Designing a nanobody against a flavin reductase

The site on this flavin reductase, from an Actinomycetes bacterium, poses a problem of mixed chemistry. Its helices, strands and loops present arginines and acidic residues side by side, with a histidine and several aliphatic groups among them. A binder must pair with charges of both signs while replacing the hydrogen bonds to water that any buried polar group gives up.

Target sequence: MADLDFRALLGRWGTGVSVITAQSSEGPAGGTVNAFTALSLEPPLVLVCFDLSSRTLHAVRESERFAVNILSAAQQETSRLFATKRPQSDKFFETPHRLEHGAPVLDGSLAWLVCSLDSELRRGDHVIAIGQVLDGGYDEHADPLLYYRGSYLQPPMSKEN

Starting nanobody sequence: QVQLVETGGGLVQAGGSLRLSCATSGFTDDIIYMGWYRQAPGKERELVASIDDEDRTYYADSVKGRFTISRDNAKNTISLEMNSLKPDDTAVYYCNIALNSVTSKRNWGQGTQVTVSS

Folding the sequences together gives this model.
């Protein structure tokens, strides 16, 4: 178990940062997710991997809807907040959001996708949730939040206007 | 083809009890999530109770202590025992399952009506 430094290896894969959000009858839920990727163009599919005890997975299963919030550089604190175990109500009280197609979407994100839950596949201690993209949007002017080796990167210097 | 048949609904006086049953069939994959939902007229469908393949349960706050979800894997059935029923529990009740499969999508049956009179 401890012989392979899995975190160090995966940390070499520089990524954007996402927060997965879903609506439940008790309110919105969300979490900064370790594993999100595009899966298919036709039909448009993505996948997200959830720990079995994830509160966000519970909300995804309840509503059969979720959003992928691809974070902007201005949302570093949002990323940290949604990675904590704090109550979901506290997280969403502090974070401007709106409903799109029955899923919470975080304001100020670089891009957002709203998905219907297509299917699930359990492997090991996680579930792969496959989502079919229903709608989305992006901010042409926002810089991405980037993550590399356990740290957020500064956005590139702005070019002259 | 996945089939879901809900039974056990009916008319009951407030304070009464009902037991709902969901028979599932048409699949060979394992069930990894099972839920009971309800939809009252003019309202959105809401989760009432769920159970997963690790026996983790969830109950909506409005039904905690009154409703109990259970499953019988040998018969592919999911049950909802409803006690201390209130008029606000009036709705069509649906079951739903998720399979450990990328080819089987969740679907809904016709549901069973529960009506709780004052």
């Amino acid at each position: 178990m401890a012989d392979l430094d899995f975190r160090a290896l995966l940390g070499r894969w520089g990524t954007g940062v996402s927060v997965i959000t879903a609506q439940s009858s008790e309110g919105p839920a969300g979490g900064t997710v370790n594993a999100f990727t595009a899966l298919s163009l036709e039909p448009p599919l993505v996948l997200v991997c959830f720990d079995l005890s994830s509160r966000t997975l519970h909300a995804v299963r309840e509503s059969e809807r979720f959003a992928v919030n691809i974070l902007s550089a201005a949302q570093q604190e949002t990323s940290r907040l949604f990675a904590t175990k704090r109550p979901q109500s506290d997280k969403f009280f502090e974070t401007p959001h709106r409903l799109e197609h029955g899923a919470p979407v975080l304001d100020g994100s670089l891009a957002w996708l709203v998905c219907s839950l297509d299917s699930e596949l359990r492997r090991g201690d996680h579930v792969i949730a496959i989502g079919q993209v229903l709608d989305g949007g992006y901010d042409e002017h926002a810089d991405p939040l980037l993550y590399y080796r356990g740290s957020y990167l500064q956005p590139p210097m702005s070019k002259e206007n | 083809q996945v089939q879901l048949v809900e039974t056990g609904g009916g008319l009951v006086q407030a304070g009464g009890s009902l037991r709902l049953s969901c028979a599932t069939s048409g699949f060979t994959d394992d069930i990894i999530y099972m839920g009971w939902y309800r939809q009252a007229p003019g309202k959105e469908r809401e989760l009432v109770a769920s159970i997963d393949d690790e026996d983790r349960t969830y109950y909506a706050d409005s039904v905690k202590g009154r409703f109990t979800i259970s499953r019988d894997n040998a018969k592919n059935t999911i049950s909802l025992e409803m006690n201390s029923l209130k008029p606000d529990d009036t709705a069509v009740y649906y079951c739903n399952i998720a399979l450990n499969s990328v080819t089987s999508k969740r679907n809904w049956g016709q549901g069973t009506q529960v009506t709780v009179s004052s």

Residues are numbered sequentially along each chain, without an antibody numbering scheme. Each step makes substitutions in the template, the best design so far. All structures and effects are computed, by comparing predicted interfaces, and none is measured.

Step 1. Of the two, the template and the N100G variant, the template is predicted to be by far the better binder. In CDR3, Asn100 lies against the target's Arg122 and hydrogen-bonds to its backbone. With glycine, the model finds no reliable placement for the nanobody. Losing the side chain while loosening the loop plausibly removes an anchor on the target strand. Asn100 stays.

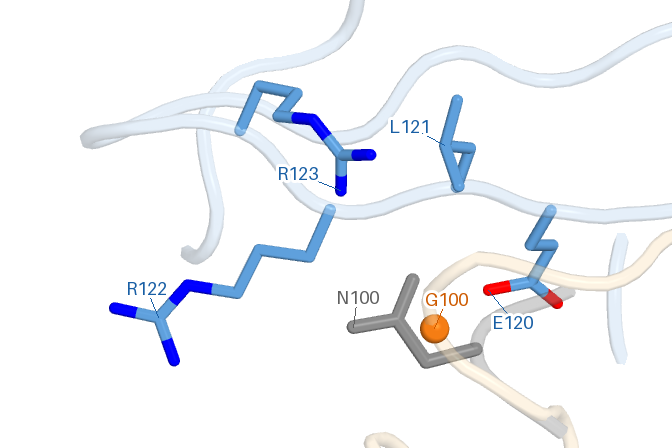
N100G beside target Glu120, Leu121 and Arg122, with the old side chain gray, the new one orange and target residues blue. Here and below, any dashes link polar atoms that lie close in one sampled model; the description keeps to bonds found in a majority of the models.

Step 2. For the R56G variant, we would expect binding to be weaker than the template's. Arg56 in CDR2 rests on the target's Leu52, whereas glycine makes no lasting contact. The binder's Asp61 gains a backbone hydrogen bond to target Glu26, but its Val102 loses contact with target Ile130. Arginine's long side chain may be useful here as a cover for the leucine, and it is retained.

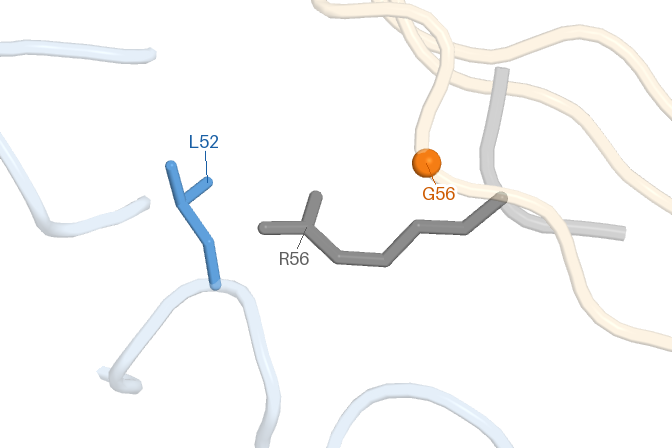
R56G and the target's Leu52.

Step 3. Carrying Y58I, the nanobody is predicted to bind much like the template. Tyr58 in CDR2 hydrogen-bonds to target Glu26 and touches both that residue and target His58. Isoleucine keeps only the histidine contact, and the framework's Tyr37 loses a hydrogen bond to the backbone of target Glu62. The link to Glu26 therefore seems to contribute little. With nothing gained, the template is unchanged.

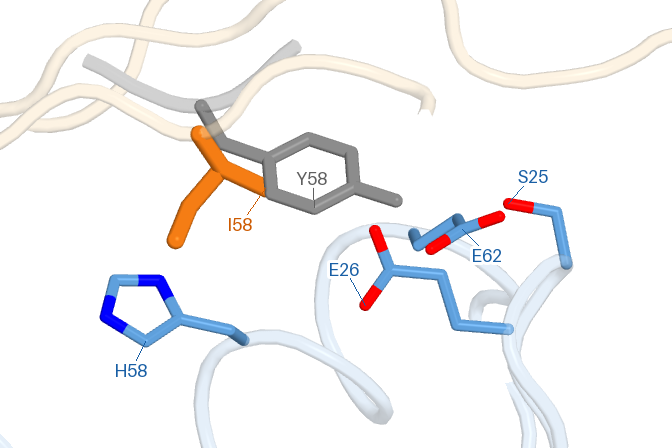
Y58I with target Ser25, Glu26, His58 and Glu62.

Step 4. Relative to the template, V102P makes the predicted interaction stronger. Val102 in CDR3 sits against the target's Leu121 and Ile130. Proline gives up those contacts in this model, but its backbone hydrogen-bonds to target Ser119. Because its ring restricts backbone rotation, proline may hold the loop in a shape suited to the target strand. This variant becomes the template.

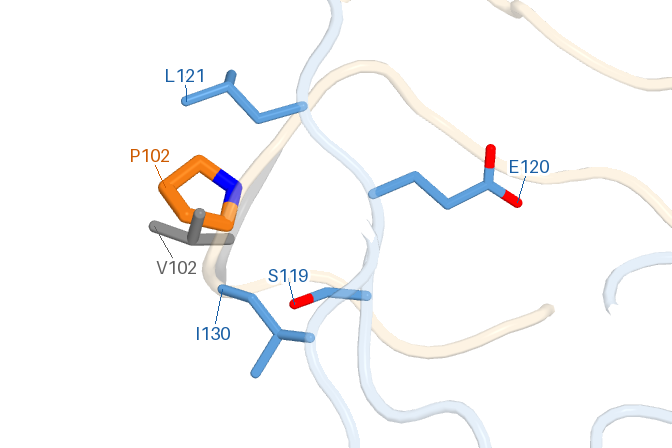
V102P with target Ser119, Glu120, Leu121 and Ile130.

Step 5. Between the template and a variant with Y59E and R106V, the prediction favors the template by a wide margin. Tyr59 in CDR2 has no persistent target contact, while Arg106 in CDR3 hydrogen-bonds to the backbone of target Arg61 and lies along target Glu64. The variant has no dependable docked position. Valine lacks arginine's reach and hydrogen-bond donors, but the new charge at binder position 59 could also be responsible. Neither substitution is kept.

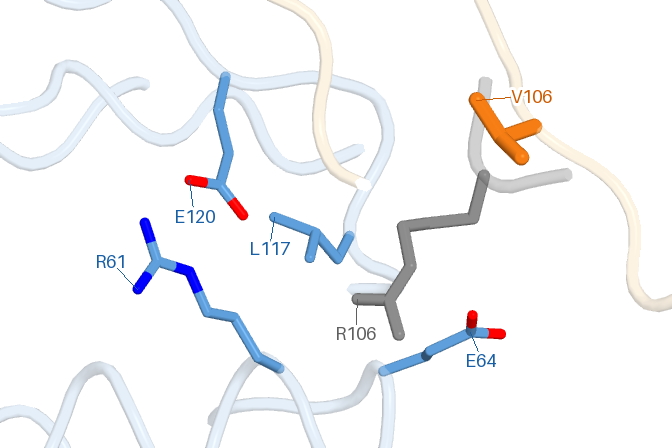
R106V with target Arg61, Glu64, Leu117 and Glu120.

Step 6. With Y33F, S50V, D53S and R106N together, binding is expected to be weaker than the template's. In CDR1, Tyr33 contacts only target Arg61, whereas phenylalanine also reaches target Leu52, Leu57, His58 and Val127. In CDR2, Val50 meets target His58, which serine only grazes, and Ser53 replaces aspartate's salt bridge to target Arg122 with a hydrogen bond. Asn106 hydrogen-bonds to target Arg61 but leaves Glu64.

Among other shifts, the binder's Tyr37 trades its bonds to the backbone of target Arg61 and Glu62 for another bond to Arg61, and its Arg56 leaves target Leu52. The added nonpolar contact may not repay the lost polar pairings, although no single substitution can be blamed. All four are set aside.

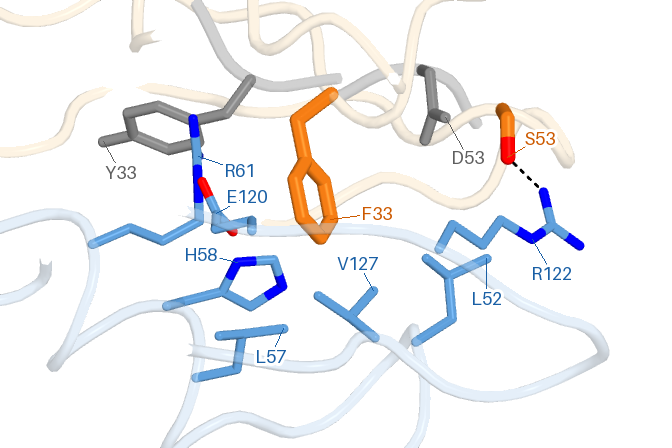
Y33F and D53S among target Leu52, Leu57, His58, Arg61, Arg122 and Val127.

Step 7. Carrying S104P, the nanobody is predicted to bind far worse than the template. Ser104 in CDR3 only brushes the target's Asp118 and Ser119, yet with proline the complex cannot be modelled with confidence. Such slight contacts do not explain the loss, and the backbone constraint may simply be awkward in this particular sequence. The template keeps serine.

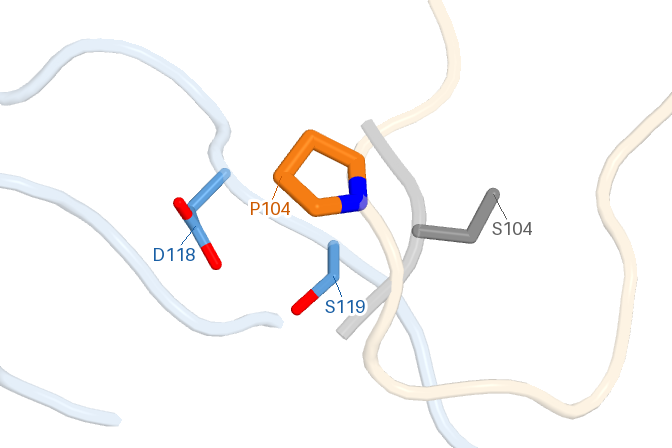
S104P beside target Asp118 and Ser119.

Step 8. Relative to the template, Y58N makes the modelled interaction neither stronger nor weaker. Tyrosine here hydrogen-bonds to target Ser25 and Glu26 and touches target His58. Asparagine lets go of the first two, but lies against the histidine and hydrogen-bonds to it. Aromatic, aliphatic and amide side chains thus perform alike, and contact with the histidine is what they share. Tyr58 remains.

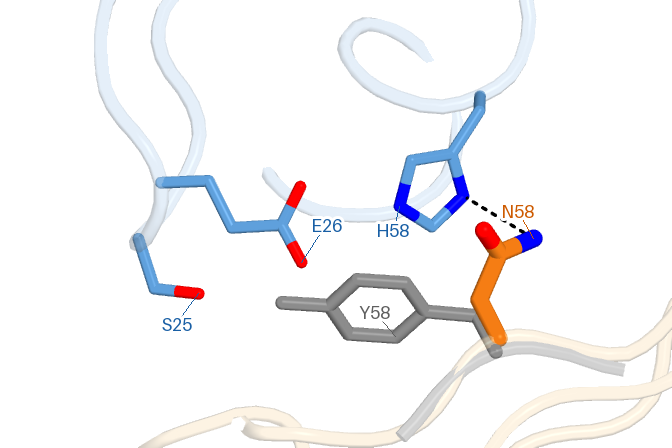
Y58N with target Ser25, Glu26 and His58.

Step 9. Of the template and the Y33M variant, the template is computed to be much the better binder. Tyr33 lies against the target's Arg61, and with methionine no convincing binding mode emerges. An aromatic ring offers arginine a flat, electron-rich face that a flexible thioether chain probably cannot replace. The substitution is discarded.

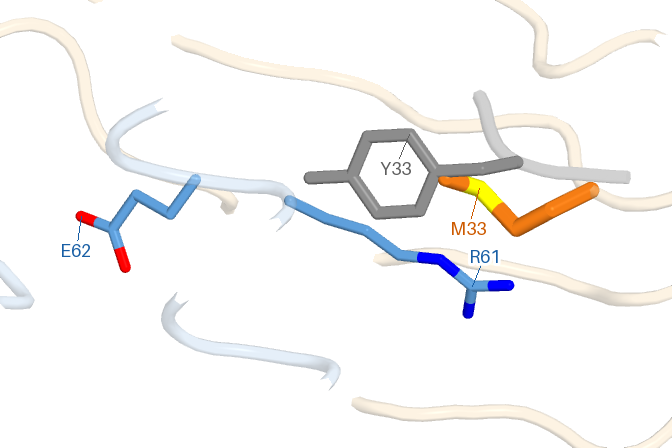
Y33M beside target Arg61 and Glu62.

Step 10. For the variant with D29E and Y33W, both in CDR1, we would expect stronger binding than the template's. Neither acid at position 29 has a steady partner on the target, and tryptophan keeps tyrosine's contact with target Arg61. Elsewhere, the binder's Glu54 settles on target Leu52, and its Arg106 gains packing against target Arg61 and a salt bridge to target Glu120. Its Tyr58 loses the bond to target Ser25. The broader indole ring is a plausible cause of the gain, but the two substitutions are not tested separately. Both enter the template.

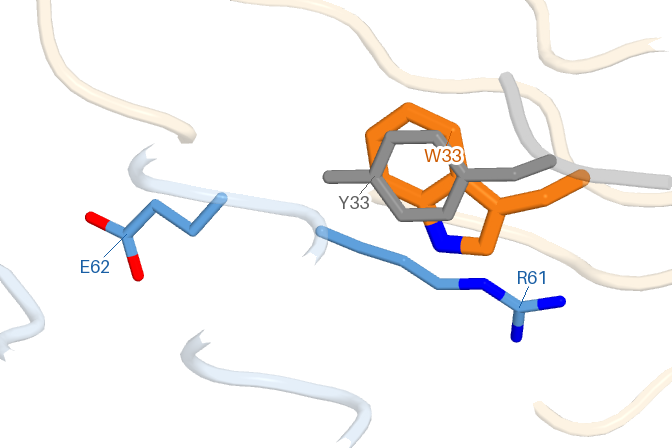
Y33W beside target Arg61 and Glu62.

Step 11. Carrying M34I, the nanobody is predicted to bind better than the template. Neither side chain at this CDR1 position makes a stable target contact, and the binder's Ile32 even loses its contact with target Glu120. The contacts leave the gain unexplained, though a β-branched residue might steady the neighboring Trp33 from within the fold. Ile34 is carried forward.

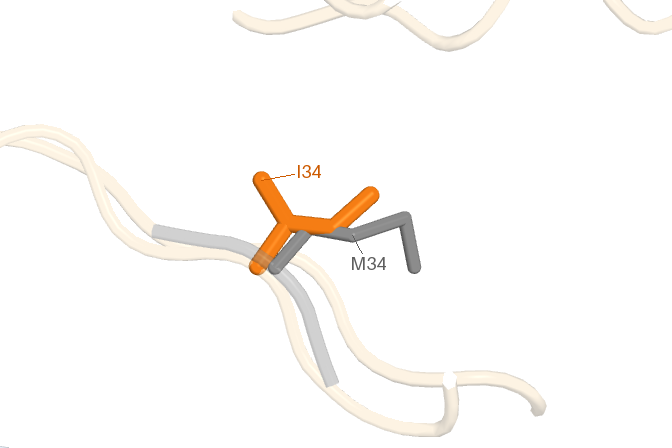
M34I, with no target residue near enough to be drawn.

Step 12. Relative to the template, Y58I and S104P together weaken the predicted interaction. Isoleucine again keeps target His58 and releases Glu26, while Pro104 now presses on target Asp118. The framework's Leu47 gains a backbone hydrogen bond to target Glu62, but Lys105 in CDR3 loses its salt bridge to Asp118. Since Y58I is neutral alone in an earlier template, suspicion falls on the proline, which may displace the adjacent lysine. The pair is not adopted.

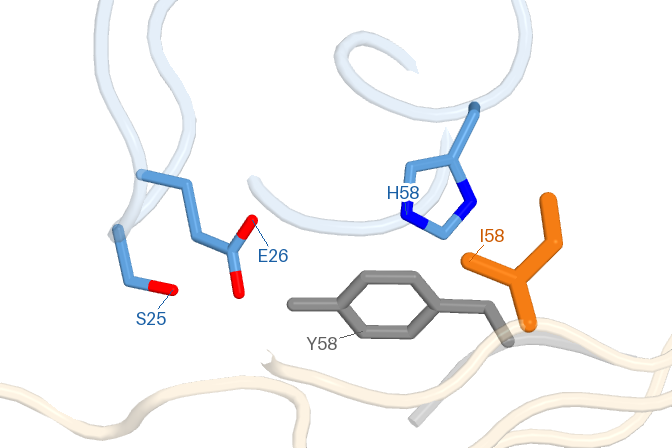
Y58I with target Ser25, Glu26 and His58.

Step 13. Of the template and a variant with D52E, Y58I, S104P and K105N, the variant is the better predicted binder. In CDR2, Asp52 scarcely reaches the target's Leu52 and Arg61. Glutamate, one methylene longer, forms a salt bridge with Arg61 and both touches and hydrogen-bonds to target His58. Ile58 and Pro104 make the same contacts as in step 12, and Asn105 gives up lysine's bridge to target Asp118 without finding another partner.

The binder's Asp53 also gains contact with target Leu52 and a bridge to target Arg61, and its Ile32 returns to target Glu120. Its Glu54 loses a bridge to target Arg122, and its Arg56 stops packing against Leu52. Comparison with step 12 assigns the turnaround to D52E, K105N or both, with glutamate's new contacts the likelier explanation. All four substitutions join the template.

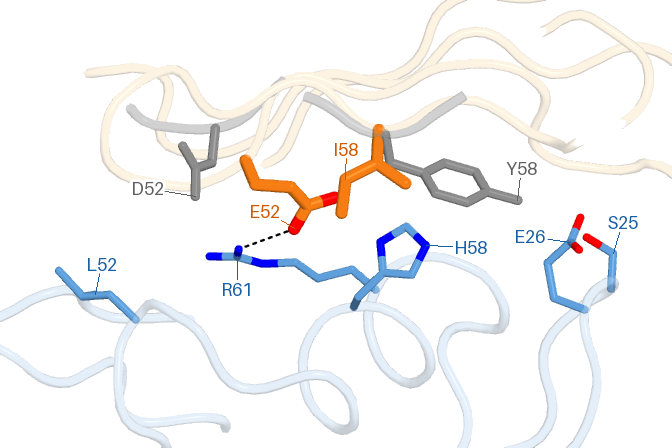
Y58I and D52E with target Glu26, Leu52, His58 and Arg61.

Step 14. For the S101M variant, expected binding is on par with the template's. Serine and methionine at this CDR3 position make the same main-chain hydrogen bond with the backbone of target Glu120. That bond needs no particular side chain, and the larger one adds no contact. Ser101 is left in place.

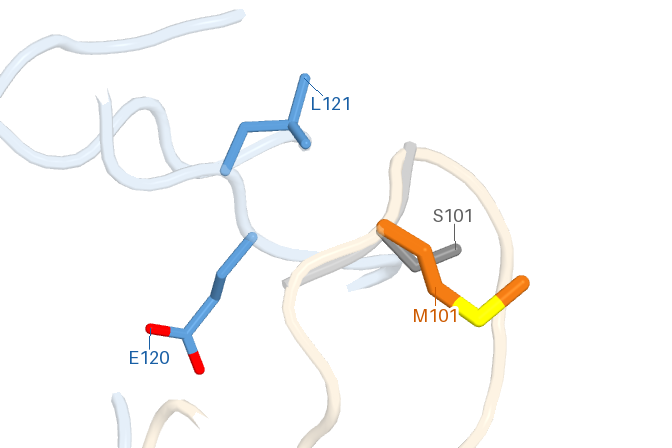
S101M beside target Glu120 and Leu121.

Step 15. Carrying S101N, the nanobody is predicted to bind far worse than the template. The backbone bond to target Glu120 survives, but the neighboring Pro102, which touches target Leu121 in this template, loses that contact. Size alone is an unlikely cause, since methionine is tolerated. Asparagine may favor a different local backbone shape, although the contacts only partly account for so large a drop. Serine is retained.

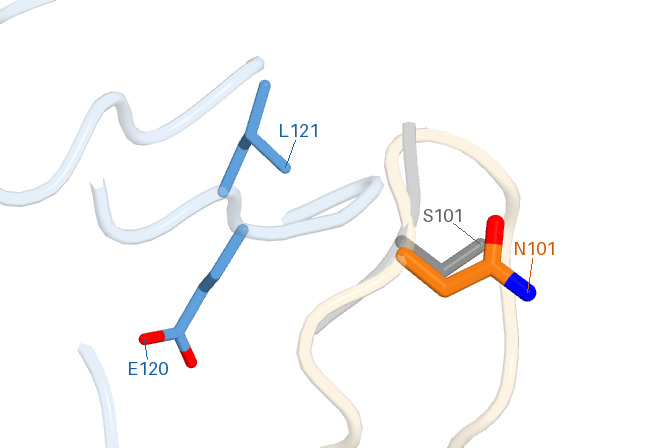
S101N beside target Glu120 and Leu121.

The best design overall is that of step 13, which carries D29E, Y33W, M34I, D52E, Y58I, V102P, S104P and K105N. Its interface is modelled with confidence, and its predicted binding is far better than that of the starting nanobody.

Final sequence: QVQLVETGGGLVQAGGSLRLSCATSGFTEDIIWIGWYRQAPGKERELVASIEDEDRTIYADSVKGRFTISRDNAKNTISLEMNSLKPDDTAVYYCNIALNSPTPNRNWGQGTQVTVSS

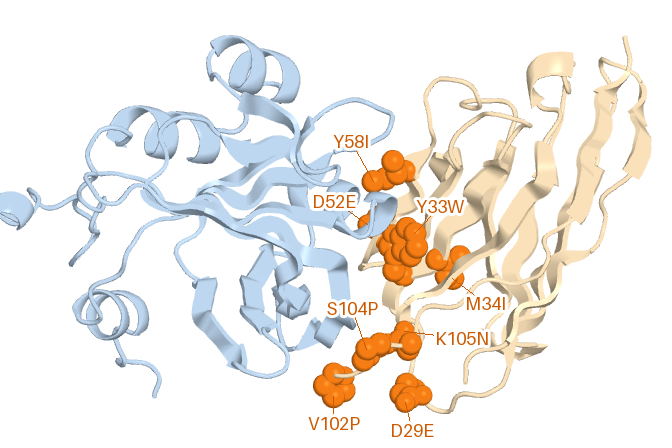
The final complex, with the target pale blue, the binder pale orange and the side chains that differ from the start as orange spheres.

The predictions favor a binder that grips two features of this target. On the helix bearing His58 and Arg61, they favor an aromatic residue at binder position 33, tryptophan in the best design, with Glu52 and Asp53 pairing with Arg61 and Asp53 also bridging to Arg122. The binder's Tyr37 and Arg106 bond to the helix backbone, and Arg106 also pairs with target Glu64 and Glu120. Along the target strand from Asp118 to Arg122, they favor backbone hydrogen bonding by Asn100, Ser101 and Pro102. Isoleucine is preferred to methionine at binder position 34, while position 58 accepts varied side chains that touch the target's histidine.

The predictions argue against glycine at binder positions 56 and 100, methionine at 33, asparagine at 101 and the pairing of Y59E with R106V. Proline depends on context: it is favored at 102, but at 104 it appears in an improved design only alongside D52E, Y58I and K105N.